How does a nanobody hold on to a surface that sets a cluster of acidic side chains beside small nonpolar patches and exposed backbone? Carboxylates are costly to bury without a partner, and backbone groups need hydrogen bonds at just the right distance. This is the problem posed by a site on a KTSC domain-containing protein from Alphaproteobacteria. Every structure here, and every gain or loss in affinity, is a computational estimate rather than a measurement.

Target sequence: MVRLNSSAIWRAEYDAEERLLHLWFAGDDKPYGYRDVPEEVFDDLCAAESQGRYFAAHIRDRYEVIPPP

Starting nanobody: QVQLVESGGGLVQAGGSLRLSCAASGSSLILLRMGWYRQAPGKQRELVAVIWVNGSTKYADSVEGRSTISSDNAKNTVYLQLSSLKPEDTAVYYCNARYRSRSNPAERYDYWGQGTQVTVSS

Residues are numbered sequentially along each chain, not by an antibody scheme. In the starting model, the nanobody's CDR2 lies against the target's N-terminal residues M1 to N5 and a helix carrying F42, C46 and A47. Arginines from CDR1 and CDR3 face the target's E39, E40, D43 and D44. Each mutant is built on and compared with the reference, the best design so far.

What does W52E/T57D do in CDR2? W52 rests on the target's V2, F42, C46 and A47 and hydrogen-bonds to D43, while T57 pairs its backbone with that of the target's R3.

Result: Predicted affinity is much lower, and the model cannot place the mutant reliably. Trading a large ring for a carboxylate near the target's D43 probably removes packing and adds repulsion, though T57D may share the blame.

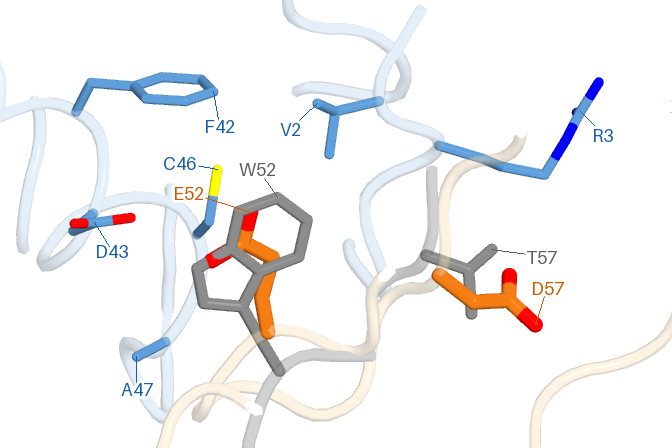
W52E/T57D laid onto the earlier pose near the target's V2, R3, F42, D43, C46 and A47, with old side chains gray, new ones orange and target residues blue. Each close-up shows one of several predicted models, with close polar atoms joined by dashes; a bond that most other predictions lack is treated as absent in the text.

What about T57Y alone, where threonine's contact is that backbone hydrogen bond to the target's R3?

Result: The predicted effect is strongly positive, and this mutant becomes the reference. Y57 keeps the hydrogen bond and also packs against R3. An aromatic ring offers a broad face to arginine's long side chain, which likely explains the gain.

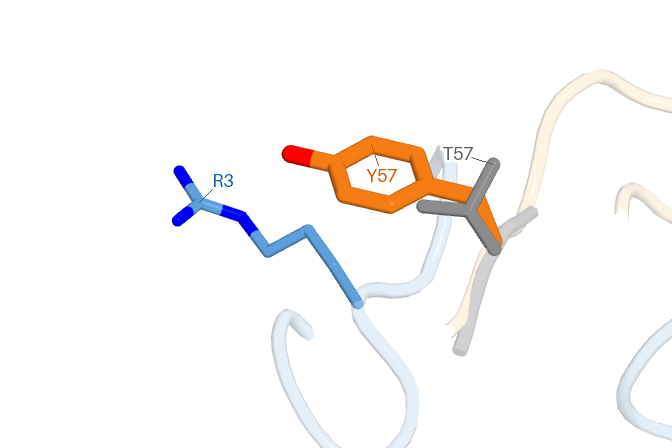
T57Y beside the target's R3.

How does L32Y/V53Y fare? L32 in CDR1 only grazes the target's D44 and A47, and V53 in CDR2 just reaches A47.

Result: The pair is predicted to be deleterious. Y32 packs on A47, but Y53 finds no lasting contact. W52 loses its hydrogen bond to the target's D43, N54 its packing on A47, and S56 its bond to the C46 backbone. The added bulk may nudge CDR2 out of place.

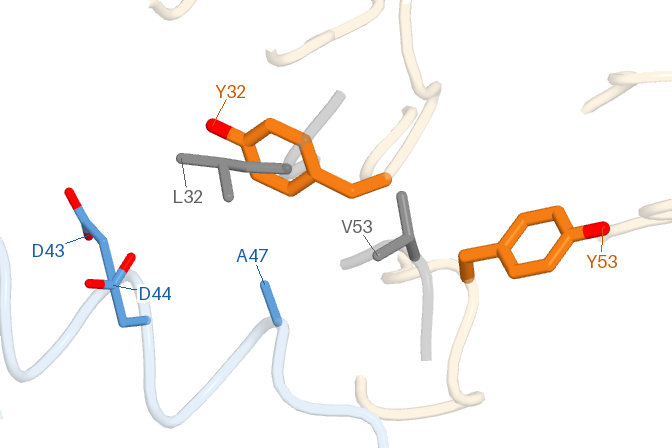
L32Y/V53Y with the target's D43, D44 and A47.

What follows from S56K/R98L? S56 sits against the target's L4 and hydrogen-bonds to Q51 and the backbones of N5 and C46. R98, in CDR3, forms salt bridges with the target's E39 and D43.

Result: Predicted affinity is far lower, with no dependable binding pose. Lysine may be too long for serine's niche, and leucine cannot pair with carboxylates. Either mutation could be responsible.

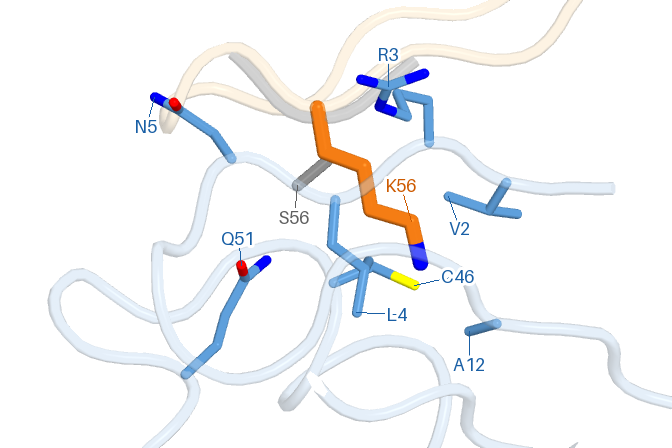
S56K laid onto the earlier pose among the target's L4, N5, C46 and Q51.

What happens with N54R/R100K? N54 in CDR2 bonds through its backbone to the target's N5, hydrogen-bonds to the C46 and A48 backbones, and packs on A47 and A48. R100 in CDR3 has a salt bridge to the target's D44.

Result: Predicted affinity is higher, so both mutations enter the reference. R54 keeps the N5 bond and packs on A47 and E49, giving up the bonds to C46 and A48, while K100 retains the D44 bridge. W52 adds packing on the target's F42, and V53 on A47. Extra positive charge may suit this acidic surface, but neither mutation can be credited separately.

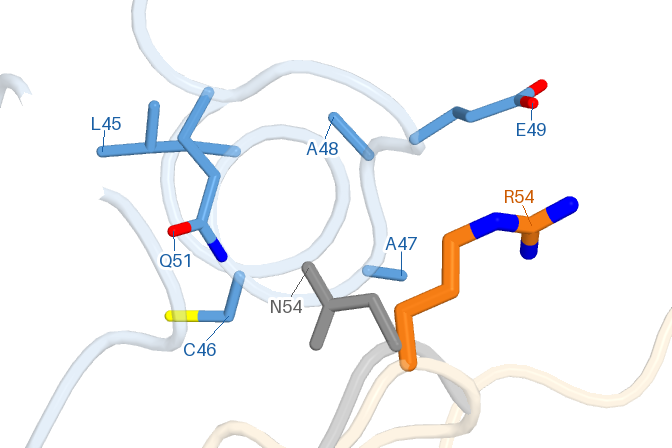
N54R near the target's C46, A47, A48 and E49.

What is the effect of L32G/R54S? L32 brushes the target's D43, D44 and A47, and R54 lies on A47 and E49 with its backbone bonded to N5.

Result: The pair is predicted to be beneficial and is carried forward. G32 hardly meets A47. S54 keeps the N5 bond and A47 packing, and restores a hydrogen bond to the C46 backbone. In CDR3, A106 now packs on the target's E40 and R108 gains a salt bridge to D43, while R98 loses its own and V53 eases off A47. Smaller residues may let the loops settle better against the helix.

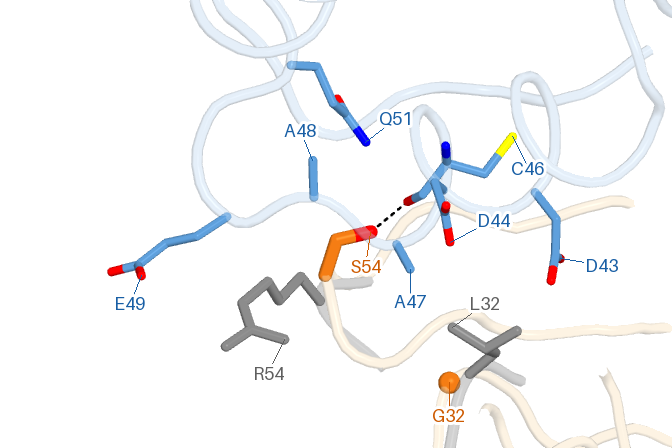
R54S and L32G with the target's D43, D44, C46, A47 and E49.

How does the design respond to G32F, at a glycine that scarcely reaches the target's A47?

Result: The predicted effect is strongly negative. F32 makes no stable target contact. V53 regains packing on A47, but A106 leaves the target's E40, and R108 loses its bonds to the E40 backbone and D43. The ring seems to disturb CDR3 without contributing anything itself.

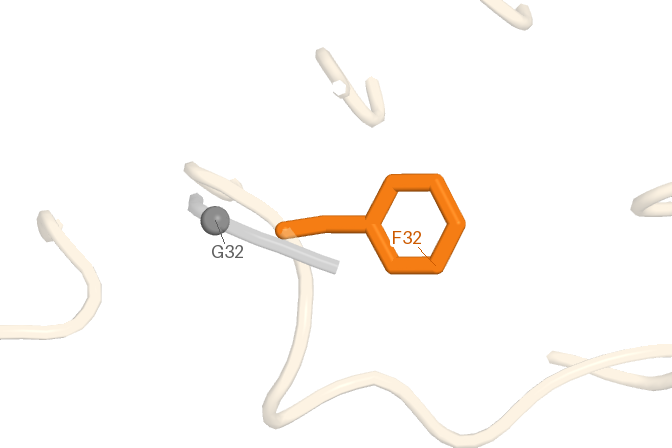
G32F, with the old binder laid onto the new pose and no target residue close enough to draw.

What does R33I/R108H change? R33 in CDR1 forms a salt bridge with the target's D43. R108 bridges to D43 and D44, packs on E40 and hydrogen-bonds to its backbone.

Result: Much lower affinity is predicted, and no trustworthy pose emerges. Isoleucine is uncharged and histidine is shorter than arginine and mostly neutral, so the target's acidic cluster probably loses important partners.

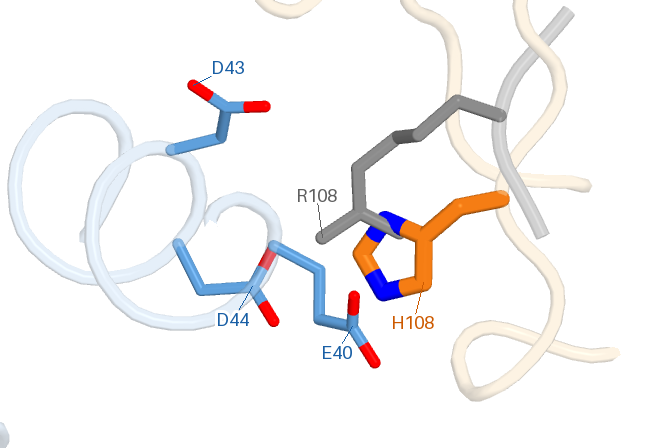
R108H facing the target's E40, D43 and D44.

What comes of W52Y/K58V? W52 covers the target's V2, C46 and A47 and hydrogen-bonds to D43, while K58 in CDR2 lies along the target's M1 and V2.

Result: This mutant is predicted to be strongly deleterious. Y52 still packs on C46 and A47 but loses V2 and the D43 bond. V58 keeps lysine's contacts, and R98 regains its D43 bridge. Tyrosine apparently cannot match tryptophan's span, although K58V may also carry a cost.

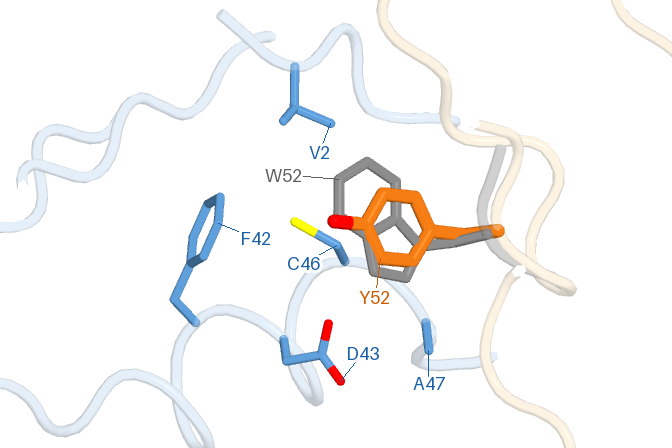
W52Y among the target's V2, F42, D43, C46 and A47.

What if Y57T/K100R restores the starting residues at these positions? Y57 packs on the target's R3 and pairs with its backbone, and K100 bridges to the target's D44.

Result: Predicted affinity is much lower. The backbone bond and salt bridge survive, but the packing on R3 goes, as does that of K58 on the target's M1. Given the earlier gain from T57Y alone, losing the ring is the likelier cause.

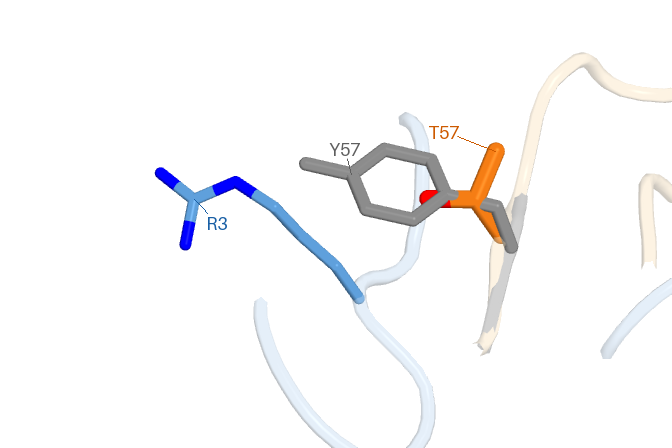
Y57T next to the target's R3.

What does K100Y do, given the salt bridge from K100 to the target's D44?

Result: The predicted effect is large and negative. Y100 has no consistent target contact, and A106 slips off the target's E40. Both lysine and arginine can pair with D44, so positive charge is probably what this position supplies.

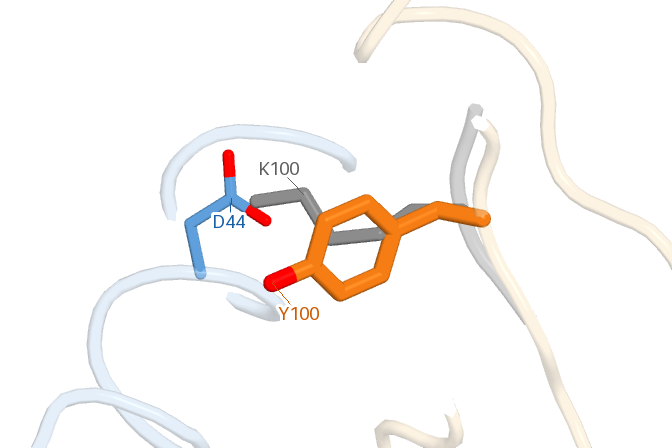
K100Y with the target's D44.

How does S56D/R108S behave? S56 touches the target's L4 and hydrogen-bonds to N5, C46 and Q51, while R108 engages the target's E40, D43 and D44.

Result: Predicted affinity is far lower, and the binding pose is uncertain. The mutant adds a negative charge and removes a positive one, a combination likely to sit badly on an acidic site.

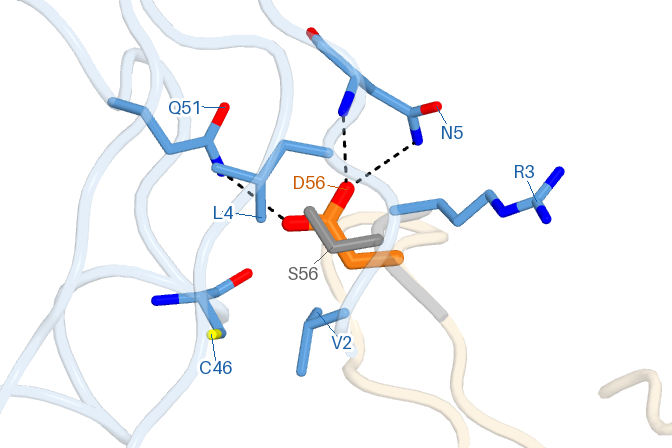
S56D near the target's L4, N5, C46 and Q51.

And V53I/S56D? V53 makes only glancing contact with the target's A47, and S56 has the same partners in L4, N5, C46 and Q51.

Result: A strongly deleterious effect is predicted. I53 packs on A47, and D56 keeps L4, N5 and Q51 but loses the C46 bond. S54 loses its bond to the target's N5, and K58 and A106 lose packing on M1 and E40, respectively. Unlike serine, charged aspartate cannot donate a side-chain hydrogen bond to a backbone carbonyl, which may matter here, though V53I could contribute.

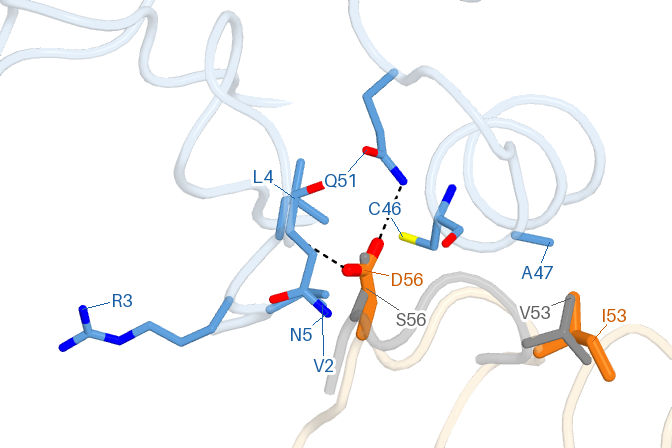
S56D and V53I with the target's L4, N5, C46, A47 and Q51.

What does Y57P do where tyrosine both packs on the target's R3 and bonds to its backbone?

Result: The mutation brings much lower predicted affinity. P57 retains both kinds of contact, but S56 loses its bond to the target's C46 and K58 its packing on M1. Proline's constrained backbone may distort CDR2, and its small ring is probably a poor substitute for an aromatic face.

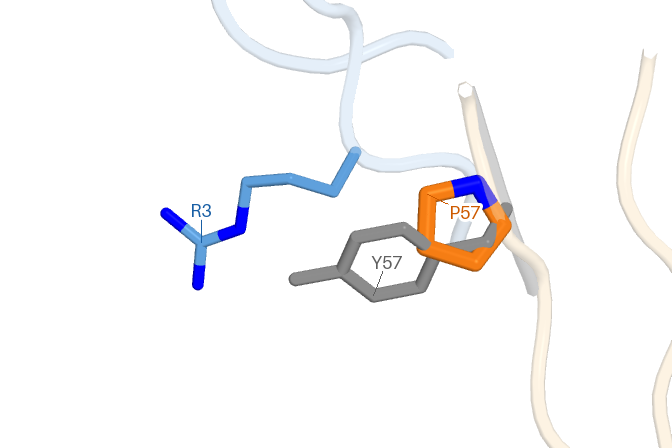
Y57P against the target's R3.

What about G32W/K58F? G32 lies at the fringe of the target's A47, and K58 packs on the target's M1 and V2.

Result: The predicted effect is very negative. W32 and V53 pack on A47, and F58 keeps M1 and V2, but A106 loses its packing on the target's E40 and R108 its bond to that residue's backbone. The resemblance to G32F suggests that bulk at position 32 again unsettles CDR3.

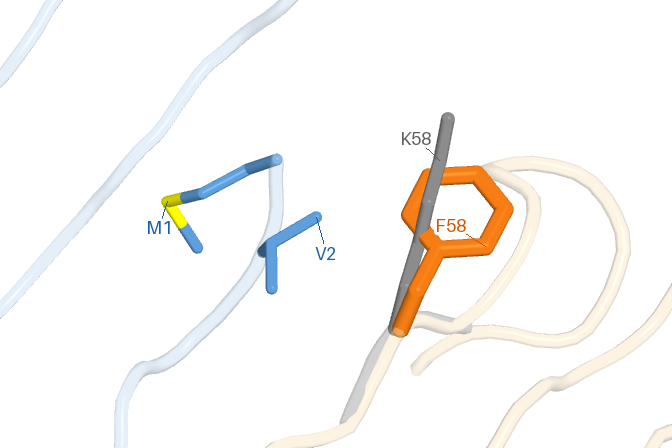
K58F beside the target's M1 and V2.

What is the outcome of K58Y/K100R, with K58 resting on the target's M1 and V2 and K100 bridging to its D44?

Result: Predicted affinity is lower. Y58 keeps the same partners, but R100 now only skims D44. A106 loses the target's E40, while R98 regains a bridge to D43. The weakened D44 contact may contribute, but arginine makes this bridge in other models, so the contacts leave the cause unsettled.

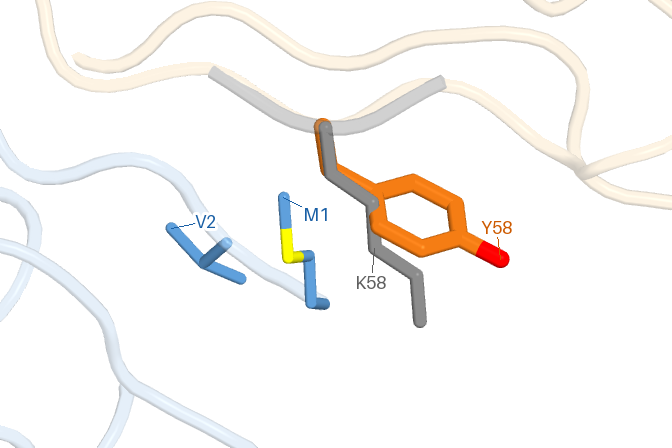
K58Y with the target's M1 and V2.

The best design overall is the reference established by L32G/R54S. It differs from the start by L32G/N54S/T57Y/R100K, with much higher predicted affinity and a confidently modelled interface.

Final nanobody: QVQLVESGGGLVQAGGSLRLSCAASGSSLILGRMGWYRQAPGKQRELVAVIWVSGSYKYADSVEGRSTISSDNAKNTVYLQLSSLKPEDTAVYYCNARYKSRSNPAERYDYWGQGTQVTVSS

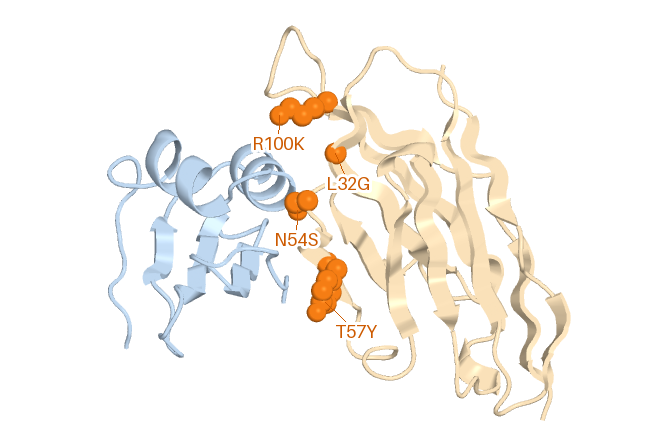
The final complex, with the target pale blue, the binder pale orange and side chains that differ from the start as orange spheres.

For this target, the predictions favor a closely fitted CDR2 supported by positive charge. On the binder, that means tryptophan at 52 to span the target's V2, C46 and A47 and bond to D43, small hydrogen-bonding residues at 54 and 56 against its backbone, and tyrosine at 57 over its R3. The binder's R33, K100 and R108 serve the target's D43 and D44, with A106 and R108 resting on E40. Lysine at 58 and glycine at 32 are also preferred, though neither is shown to help on its own.

The predictions disfavor aromatic bulk at 32, acidic residues in CDR2, proline at 57 and the loss of cations facing the acidic helix. The evidence is firmest at binder positions 32, 57 and 100, where single mutations isolate the effect.